The starting design is a 126-residue nanobody (VHH) that rests all three of its CDRs against the C-terminal part of a DUF4327 domain-containing protein from Nostocales. All complexes described here are computer models, and every binding outcome is a prediction drawn from them, not a measurement.

Target: MIQQVIHPMVKLQRNVQSLVESNIIKPNDRIWKIALLYGDEWQHWKQELLDFGFSTQDPIGDLLAVEKWDDD

Starting design: EVQLVESGGGLVQPGGSLRLSCAASGRISIRQAMAWFRQAPGQEREFVAGIRIVTRSTLYADSVRGRFTNSRDNSKNTLYLQMNSLRAEDTAVYYCAAGRFDAEGGRYPLENMDYWGQGTLVTVSS

Folding the sequences together gives this model.
């Protein structure tokens, strides 16, 4: 049995999903709203999102919809 | 290494339609994007339409918005450009490209495209 290591972006998705489920943010909100919640850590996550081709103007729902973060 | 091969170009009357295809061999990374560019004689190569692999989000040049539709078939590893309501100014060689979206600038810079097809000619003439 092969155990998967949790991809860092999956951790971000889970945290953001929790915020949506708590009605703190909405899927139609833009990704830059996440900056308000991450403080000093935002520059790291912003860079990861940019590296995957996310704009901070993209809706949060686009981030939540990603099913796979690895190339095969 | 990725190879890109365009097809579907031809001669069409103004107001007509064409569908371009770009078949990719090899893997396009989920960190990448695919795009269409075009080049008319005496002009610089210009962005037409792009699609980001991970988000599936599309972007169009203002000159083609509402007339062209960019889509990707993951099962065939193929990018399509449906071109409707064609105009004389759409006449160009159309190139398929793969590379990196500039997320901060919100654009597809030529210098970010690592792989290019050889192009397919579209002529719109009455």
């Amino acid at each position: 049995m092969i155990q998967q290591v949790i991809h860092p972006m999956v951790k971000l998705q889970r945290n953001v999903q929790s915020l949506v489920e708590s009605n703190i943010i909405k899927p139609n909100d833009r990704i830059w709203k996440i900056a308000l919640l991450y403080g000093d850590e935002w520059q790291h996550w912003k860079q990861e999102l940019l590296d995957f081709g996310f704009s901070t103007q993209d809706p949060i729902g686009d981030l939540l919809a990603v099913e796979k973060w690895d190339d095969d | 290494e990725v190879q890109l091969v365009e097809s579907g170009g031809g001669l069409v009357q103004p107001g007509g339609s064409l569908r371009l295809s770009c078949a990719a061999s090899g893997r396009i990374s989920i960190r990448q994007a695919m795009a269409w560019f075009r080049q008319a004689p005496g002009q610089e190569r210009e962005f037409v339409a792009g699609i980001r692999i991970v988000t599936r989000s599309t972007l169009y040049a203002d000159s083609v918005r509402g007339r062209f539709t960019n889509s990707r078939d993951n099962s065939k590893n193929t990018l399509y450009l449906q071109m409707n309501s064609l105009r004389a100014e759409d006449t160009a060689v159309y190139y398929c490209a793969a590379g990196r979206f500039d997320a901060e600038g919100g654009r597809y810079p030529l210098e970010n495209m690592d792989y290019w097809g050889q192009g397919t000619l579209v002529t719109v003439s009455s």

Numbering runs sequentially along each chain, with no antibody scheme applied. CDR1 covers the target's acidic tail and the aromatics beside it. Binder R27 lies against target D72, S29 hydrogen-bonds to target D71, and R31 rests on target F52. Binder I30 touches target F52, W69 and D70 and makes a backbone hydrogen bond to D71.

In CDR2, V54 sits among target F52, F54, V66 and W69, and T55 leans on target F54. Binder R52 hydrogen-bonds to the backbone of target G53 and forms a salt bridge with target D58. In CDR3, F101 and A103 lie over target G53, while E104 meets L50 on a target helix. This design is the first reference, the running best against which each trial is judged.

Trial 1 is R27S/R31Y/T55A/F101T, and the modelled interface deteriorates sharply. The original residues touch target D72, F52, F54 and G53, respectively, but the variant cannot be placed reliably. Losing two arginines beside an acidic surface may contribute, although no single change can be blamed.

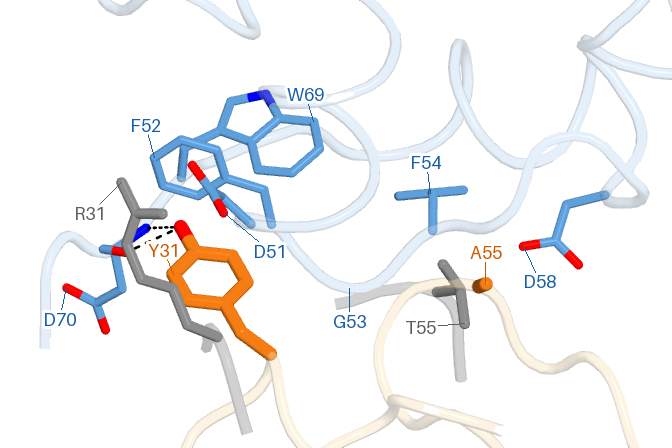
R31Y and T55A near target F52, F54 and W69, with old side chains in gray, new ones in orange and target residues in blue. The close-ups each come from a single predicted structure, whose polar contacts are dashed; a bond that most other predictions lack is treated as absent in the text.

Trial 2, T55V, is predicted to weaken binding. Valine keeps threonine's contact with target F54 and also meets target D62. The two side chains are similar in size, so the cost may come from putting a methyl group in place of a hydroxyl near a carboxylate.

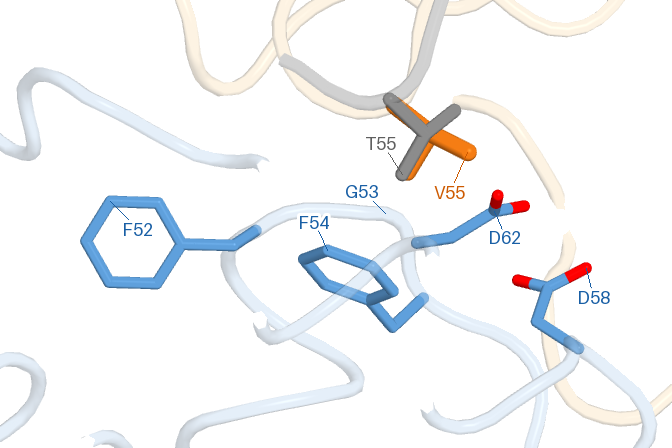
T55V with target F54, D58 and D62.

With R56S in trial 3, the modelled interaction gets stronger. Neither arginine nor serine holds a steady contact with the target from this CDR2 position, so the contacts do not explain the gain. R56S is carried forward in the new reference.

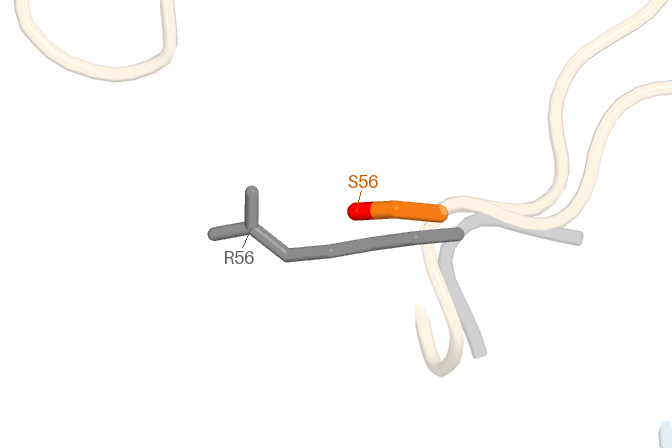
R56S, with no target residue close enough to be drawn.

Trial 4 makes V54L, which is predicted to be deleterious. In the current reference, valine touches target F54 and V66. Leucine reaches target F52 and W69 as well, and binder I30 picks up target D70. A larger hydrophobic residue looks suited to this patch, yet the extra contacts bring no benefit here, and they do not reveal why.

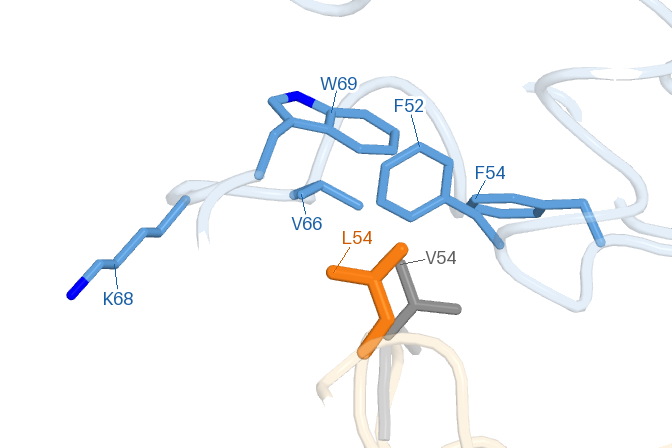
V54L among target F52, F54, V66 and W69.

In trial 5, I30R/V54G/A103R/E104S, the modelled interaction gets much weaker, and no dependable binding arrangement emerges. The changes put a charge where I30 meets target F52 and W69, remove the side chain facing target F54 and V66, add bulk over target G53 and shorten the residue beside target L50. Any of these could contribute.

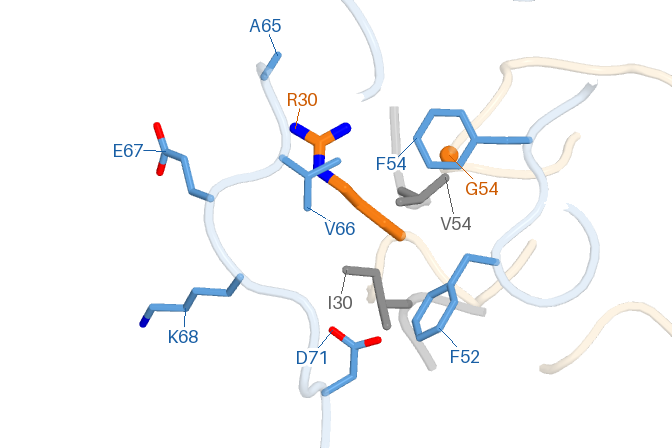
I30R and V54G near target F52, F54, V66 and D71.

Trial 6, I30L/R31K/V54N/F101L, is predicted to weaken binding greatly. The model fails to settle on a position for the binder, leaving no new contacts to compare. Three substitutions are fairly conservative, while asparagine brings a polar amide to the hydrophobic surface of target F54 and V66. That is a plausible liability, but the trial does not isolate it.

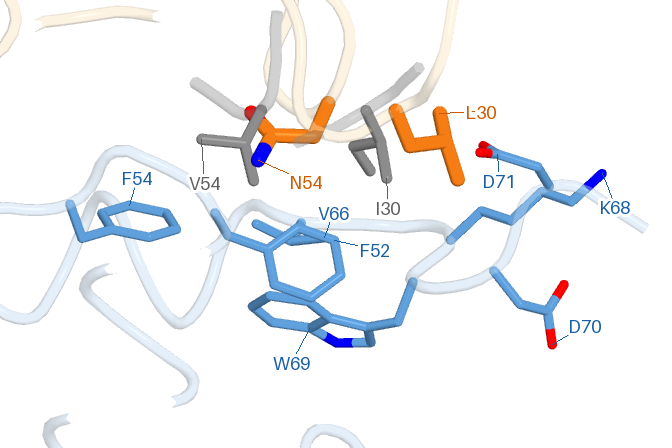
I30L and V54N near target F52, F54, V66 and W69.

Trial 7 takes R31K alone, and the modelled interface deteriorates. Lysine retains both the positive charge and the contact with target F52. Arginine's flat guanidinium group may lie better against an aromatic ring in this setting, though the contacts themselves show no difference.

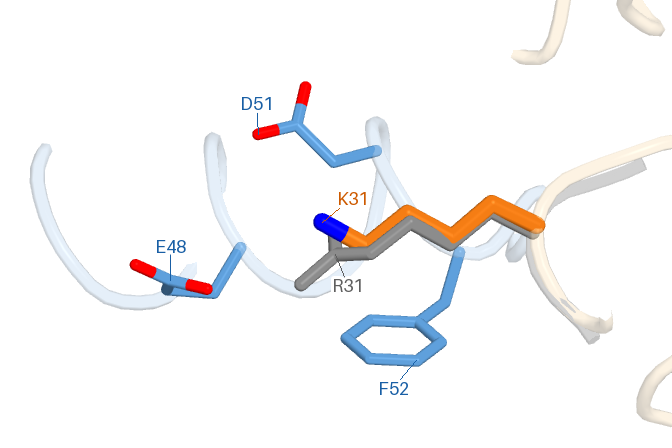
R31K beside target E48, D51 and F52.

R27L, in trial 8, is predicted to be deleterious. In the reference, arginine lies against target D72 and hydrogen-bonds to its backbone, whereas leucine makes no lasting contact. The acidic end of the target chain probably suits a long, positively charged hydrogen-bond donor better than a hydrocarbon side chain.

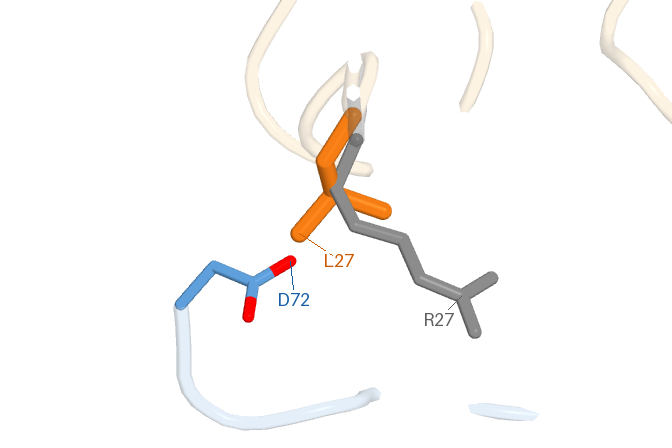
R27L beside target D72.

Trial 9 introduces E104W, and the modelled interface deteriorates severely. Glutamate rests against target L50, but tryptophan loses that contact and finds no steady replacement. Although an indole might seem a natural partner for leucine, the ring apparently does not fit this spot.

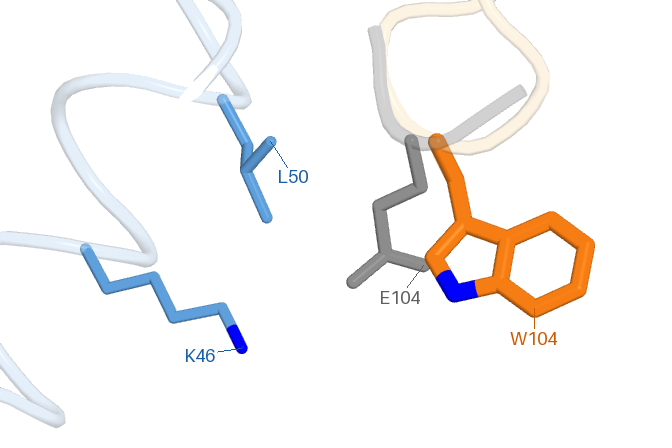
E104W near target K46 and L50.

For A103L in trial 10, the modelled interaction gets far weaker. Alanine sits against target G53, and with leucine the complex can no longer be modelled with confidence. Glycine has no side chain and lets a partner come close to the backbone, so there is probably little room for more than a methyl group.

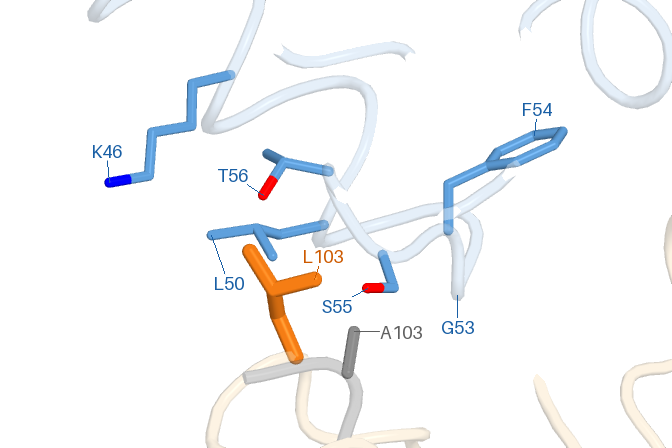
A103L with target L50, G53, F54 and S55.

Trial 11, E104S, is predicted to weaken binding. Serine only grazes target L50, the residue that glutamate lies against. The shorter side chain presumably lacks the reach, and the lost charge may matter too. The penalty is smaller than with tryptophan.

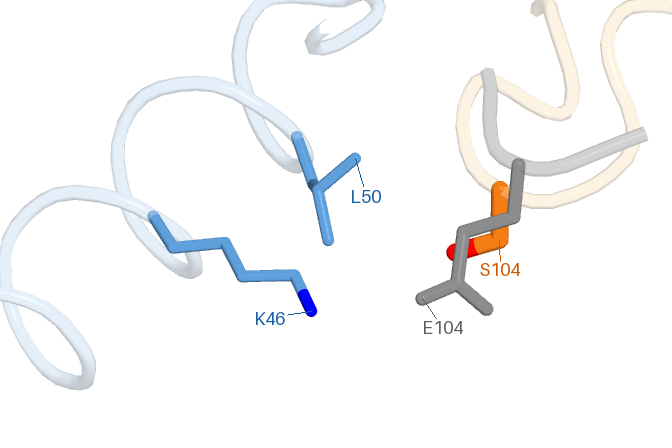
E104S near target K46 and L50.

Trial 12 combines R27E/S29N/R31K/E104I and is predicted to be strongly deleterious. The reference's contacts with target D72, D71, F52 and L50 give way to a complex too uncertain to interpret. Glutamate at binder position 27 could be repelled by the acidic tail, and R31K is unfavorable alone on this reference, but each change's share is unknown.

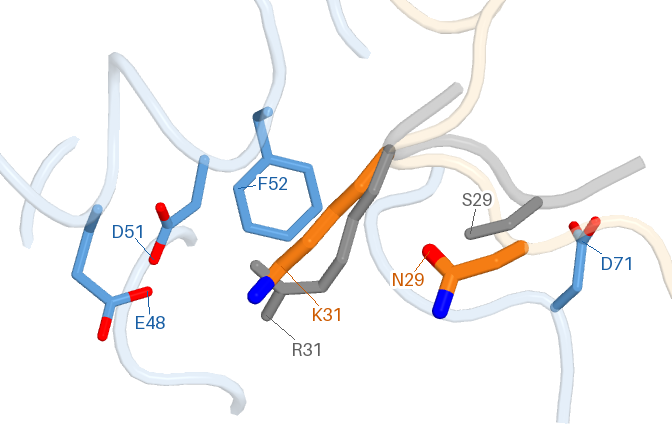
R31K and S29N with target D51, F52 and D71.

With E104Y in trial 13, the modelled interface deteriorates greatly. Glutamate's contact with target L50 has no clear successor, because the binder's placement becomes unreliable. Together with tryptophan and serine, this suggests that the position favors a flexible side chain of moderate length, possibly an acidic one, and tolerates large rings especially poorly.

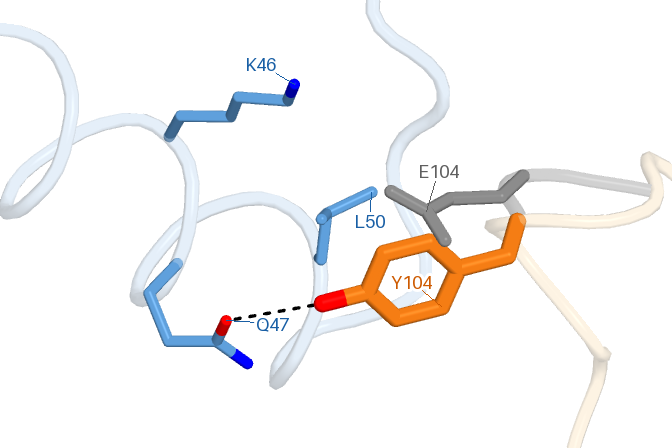
E104Y near target K46, Q47 and L50.

Trial 14 is R31K/Q32Y/V54L/G106R, and it is predicted to strengthen binding. Binder G106 has no steady contact, but arginine there lies along target S55 and Q57, hydrogen-bonds to S55 and forms a salt bridge with target D58. Binder K31 keeps the contact with target F52 and adds a salt bridge to target D51. L54 again extends beyond target F54 and V66 to F52 and W69, while binder I30 trades target F52 for D70. Position 32 of the binder makes no lasting contact as either glutamine or tyrosine.

R31K and V54L are each unfavorable alone, so the gain seems to depend on the other changes or on the combination. R106 is an attractive explanation, since it brings a positive charge to a polar, acidic target loop, but no variant isolates it. All four changes enter the reference.

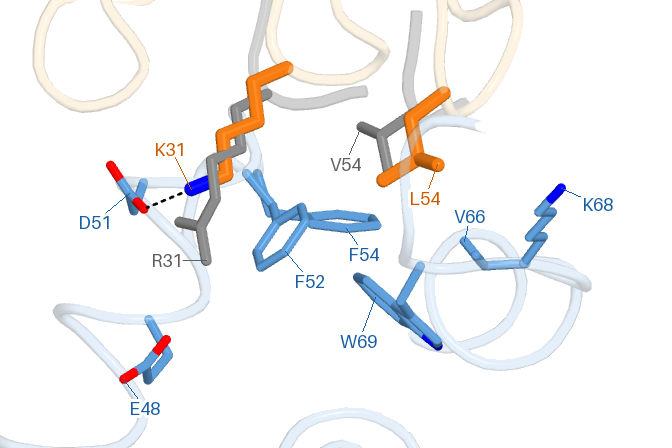
V54L and R31K with target D51, F52, F54, V66 and W69.

In trial 15, S29R, the modelled interface improves. Serine's hydrogen bond to target D71 is lost, and arginine only brushes that residue. Elsewhere, binder I30 now rests against target D71, A103 adds target L50 and F54, and R27 loses target D72. The gain may reflect this reseating or a general attraction to the acidic tail, as the arginine's own contact does not account for it. S29R is kept in the reference.

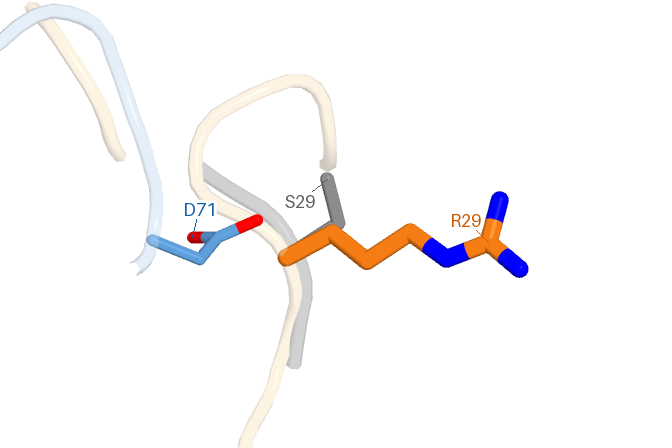
S29R beside target D71.

Trial 16, A103Y, is predicted to weaken binding substantially. Alanine now nestles against target L50, G53 and F54, and tyrosine retains only L50. As with leucine, the likely problem is bulk that holds CDR3 away from the target backbone.

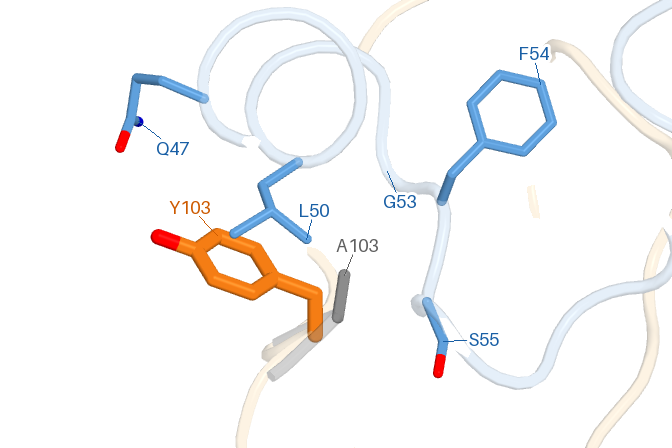
A103Y with target L50, G53 and F54.

With I30M in trial 17, the modelled interaction gets much weaker. Methionine preserves isoleucine's contacts with target W69, D70 and D71, including the backbone hydrogen bond, and adds target K68. Binder R27, however, loses its contact with target D71. The stiffer, branched isoleucine may hold CDR1 in a better shape, but the contacts alone hardly explain so large a drop.

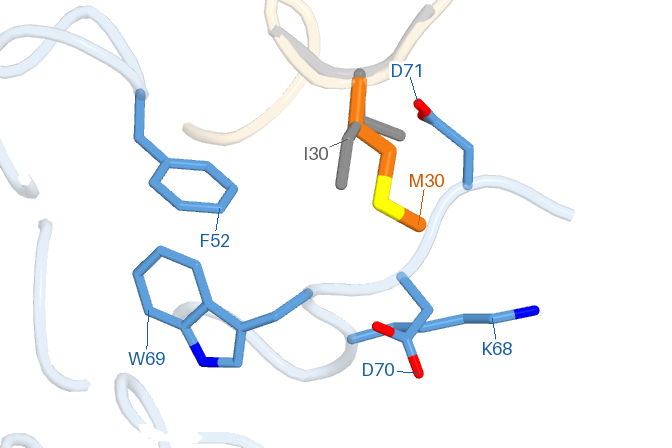
I30M with target K68, W69, D70 and D71.

The best design overall is the one from trial 15, which carries S29R/R31K/Q32Y/V54L/R56S/G106R relative to the start. It is predicted to bind much more strongly than the starting design, with moderate confidence in the modelled interface.

Final design: EVQLVESGGGLVQPGGSLRLSCAASGRIRIKYAMAWFRQAPGQEREFVAGIRILTSSTLYADSVRGRFTNSRDNSKNTLYLQMNSLRAEDTAVYYCAAGRFDAEGRRYPLENMDYWGQGTLVTVSS

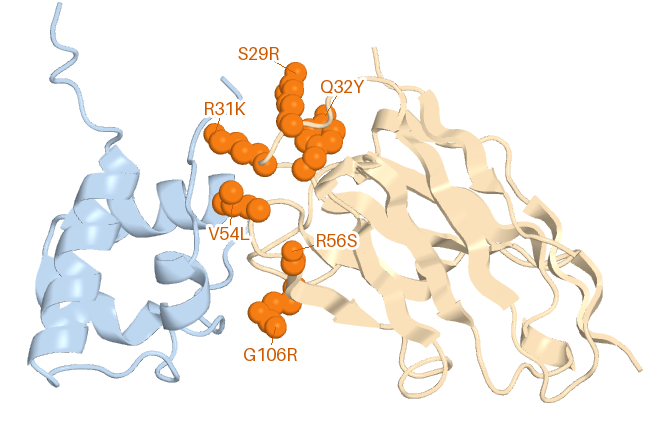
The whole final complex, with the target in pale blue, the binder in pale orange and the side chains that differ from the start as orange spheres.

Against this target, the predictions favor a closely fitted hydrophobic center bordered by positive charge. The center is target F52, F54, V66 and W69, covered by aliphatic side chains at binder positions 30 and 54. Isoleucine is preferred over methionine at 30, where the backbone also bonds to target D71. Valine serves at 54, and leucine is favored only as part of the combination with K31, Y32 and R106. Next to these, threonine at binder position 55 fares better than valine.

Around the edge, the favored design engages target D58 and the neighboring loop with R52 and R106, meets target D51 and F52 with K31, and presents R27 and R29 to the acidic tail. Charge is not a universal benefit, since serine is preferred to arginine at binder position 56, which makes no steady contact. In CDR3, the predictions favor a small A103 over target G53 and glutamate at 104 beside target L50. They argue against bulk at 103, aromatic rings or serine at 104, and leucine at 27. Additional contacts alone are no sign of stronger predicted binding.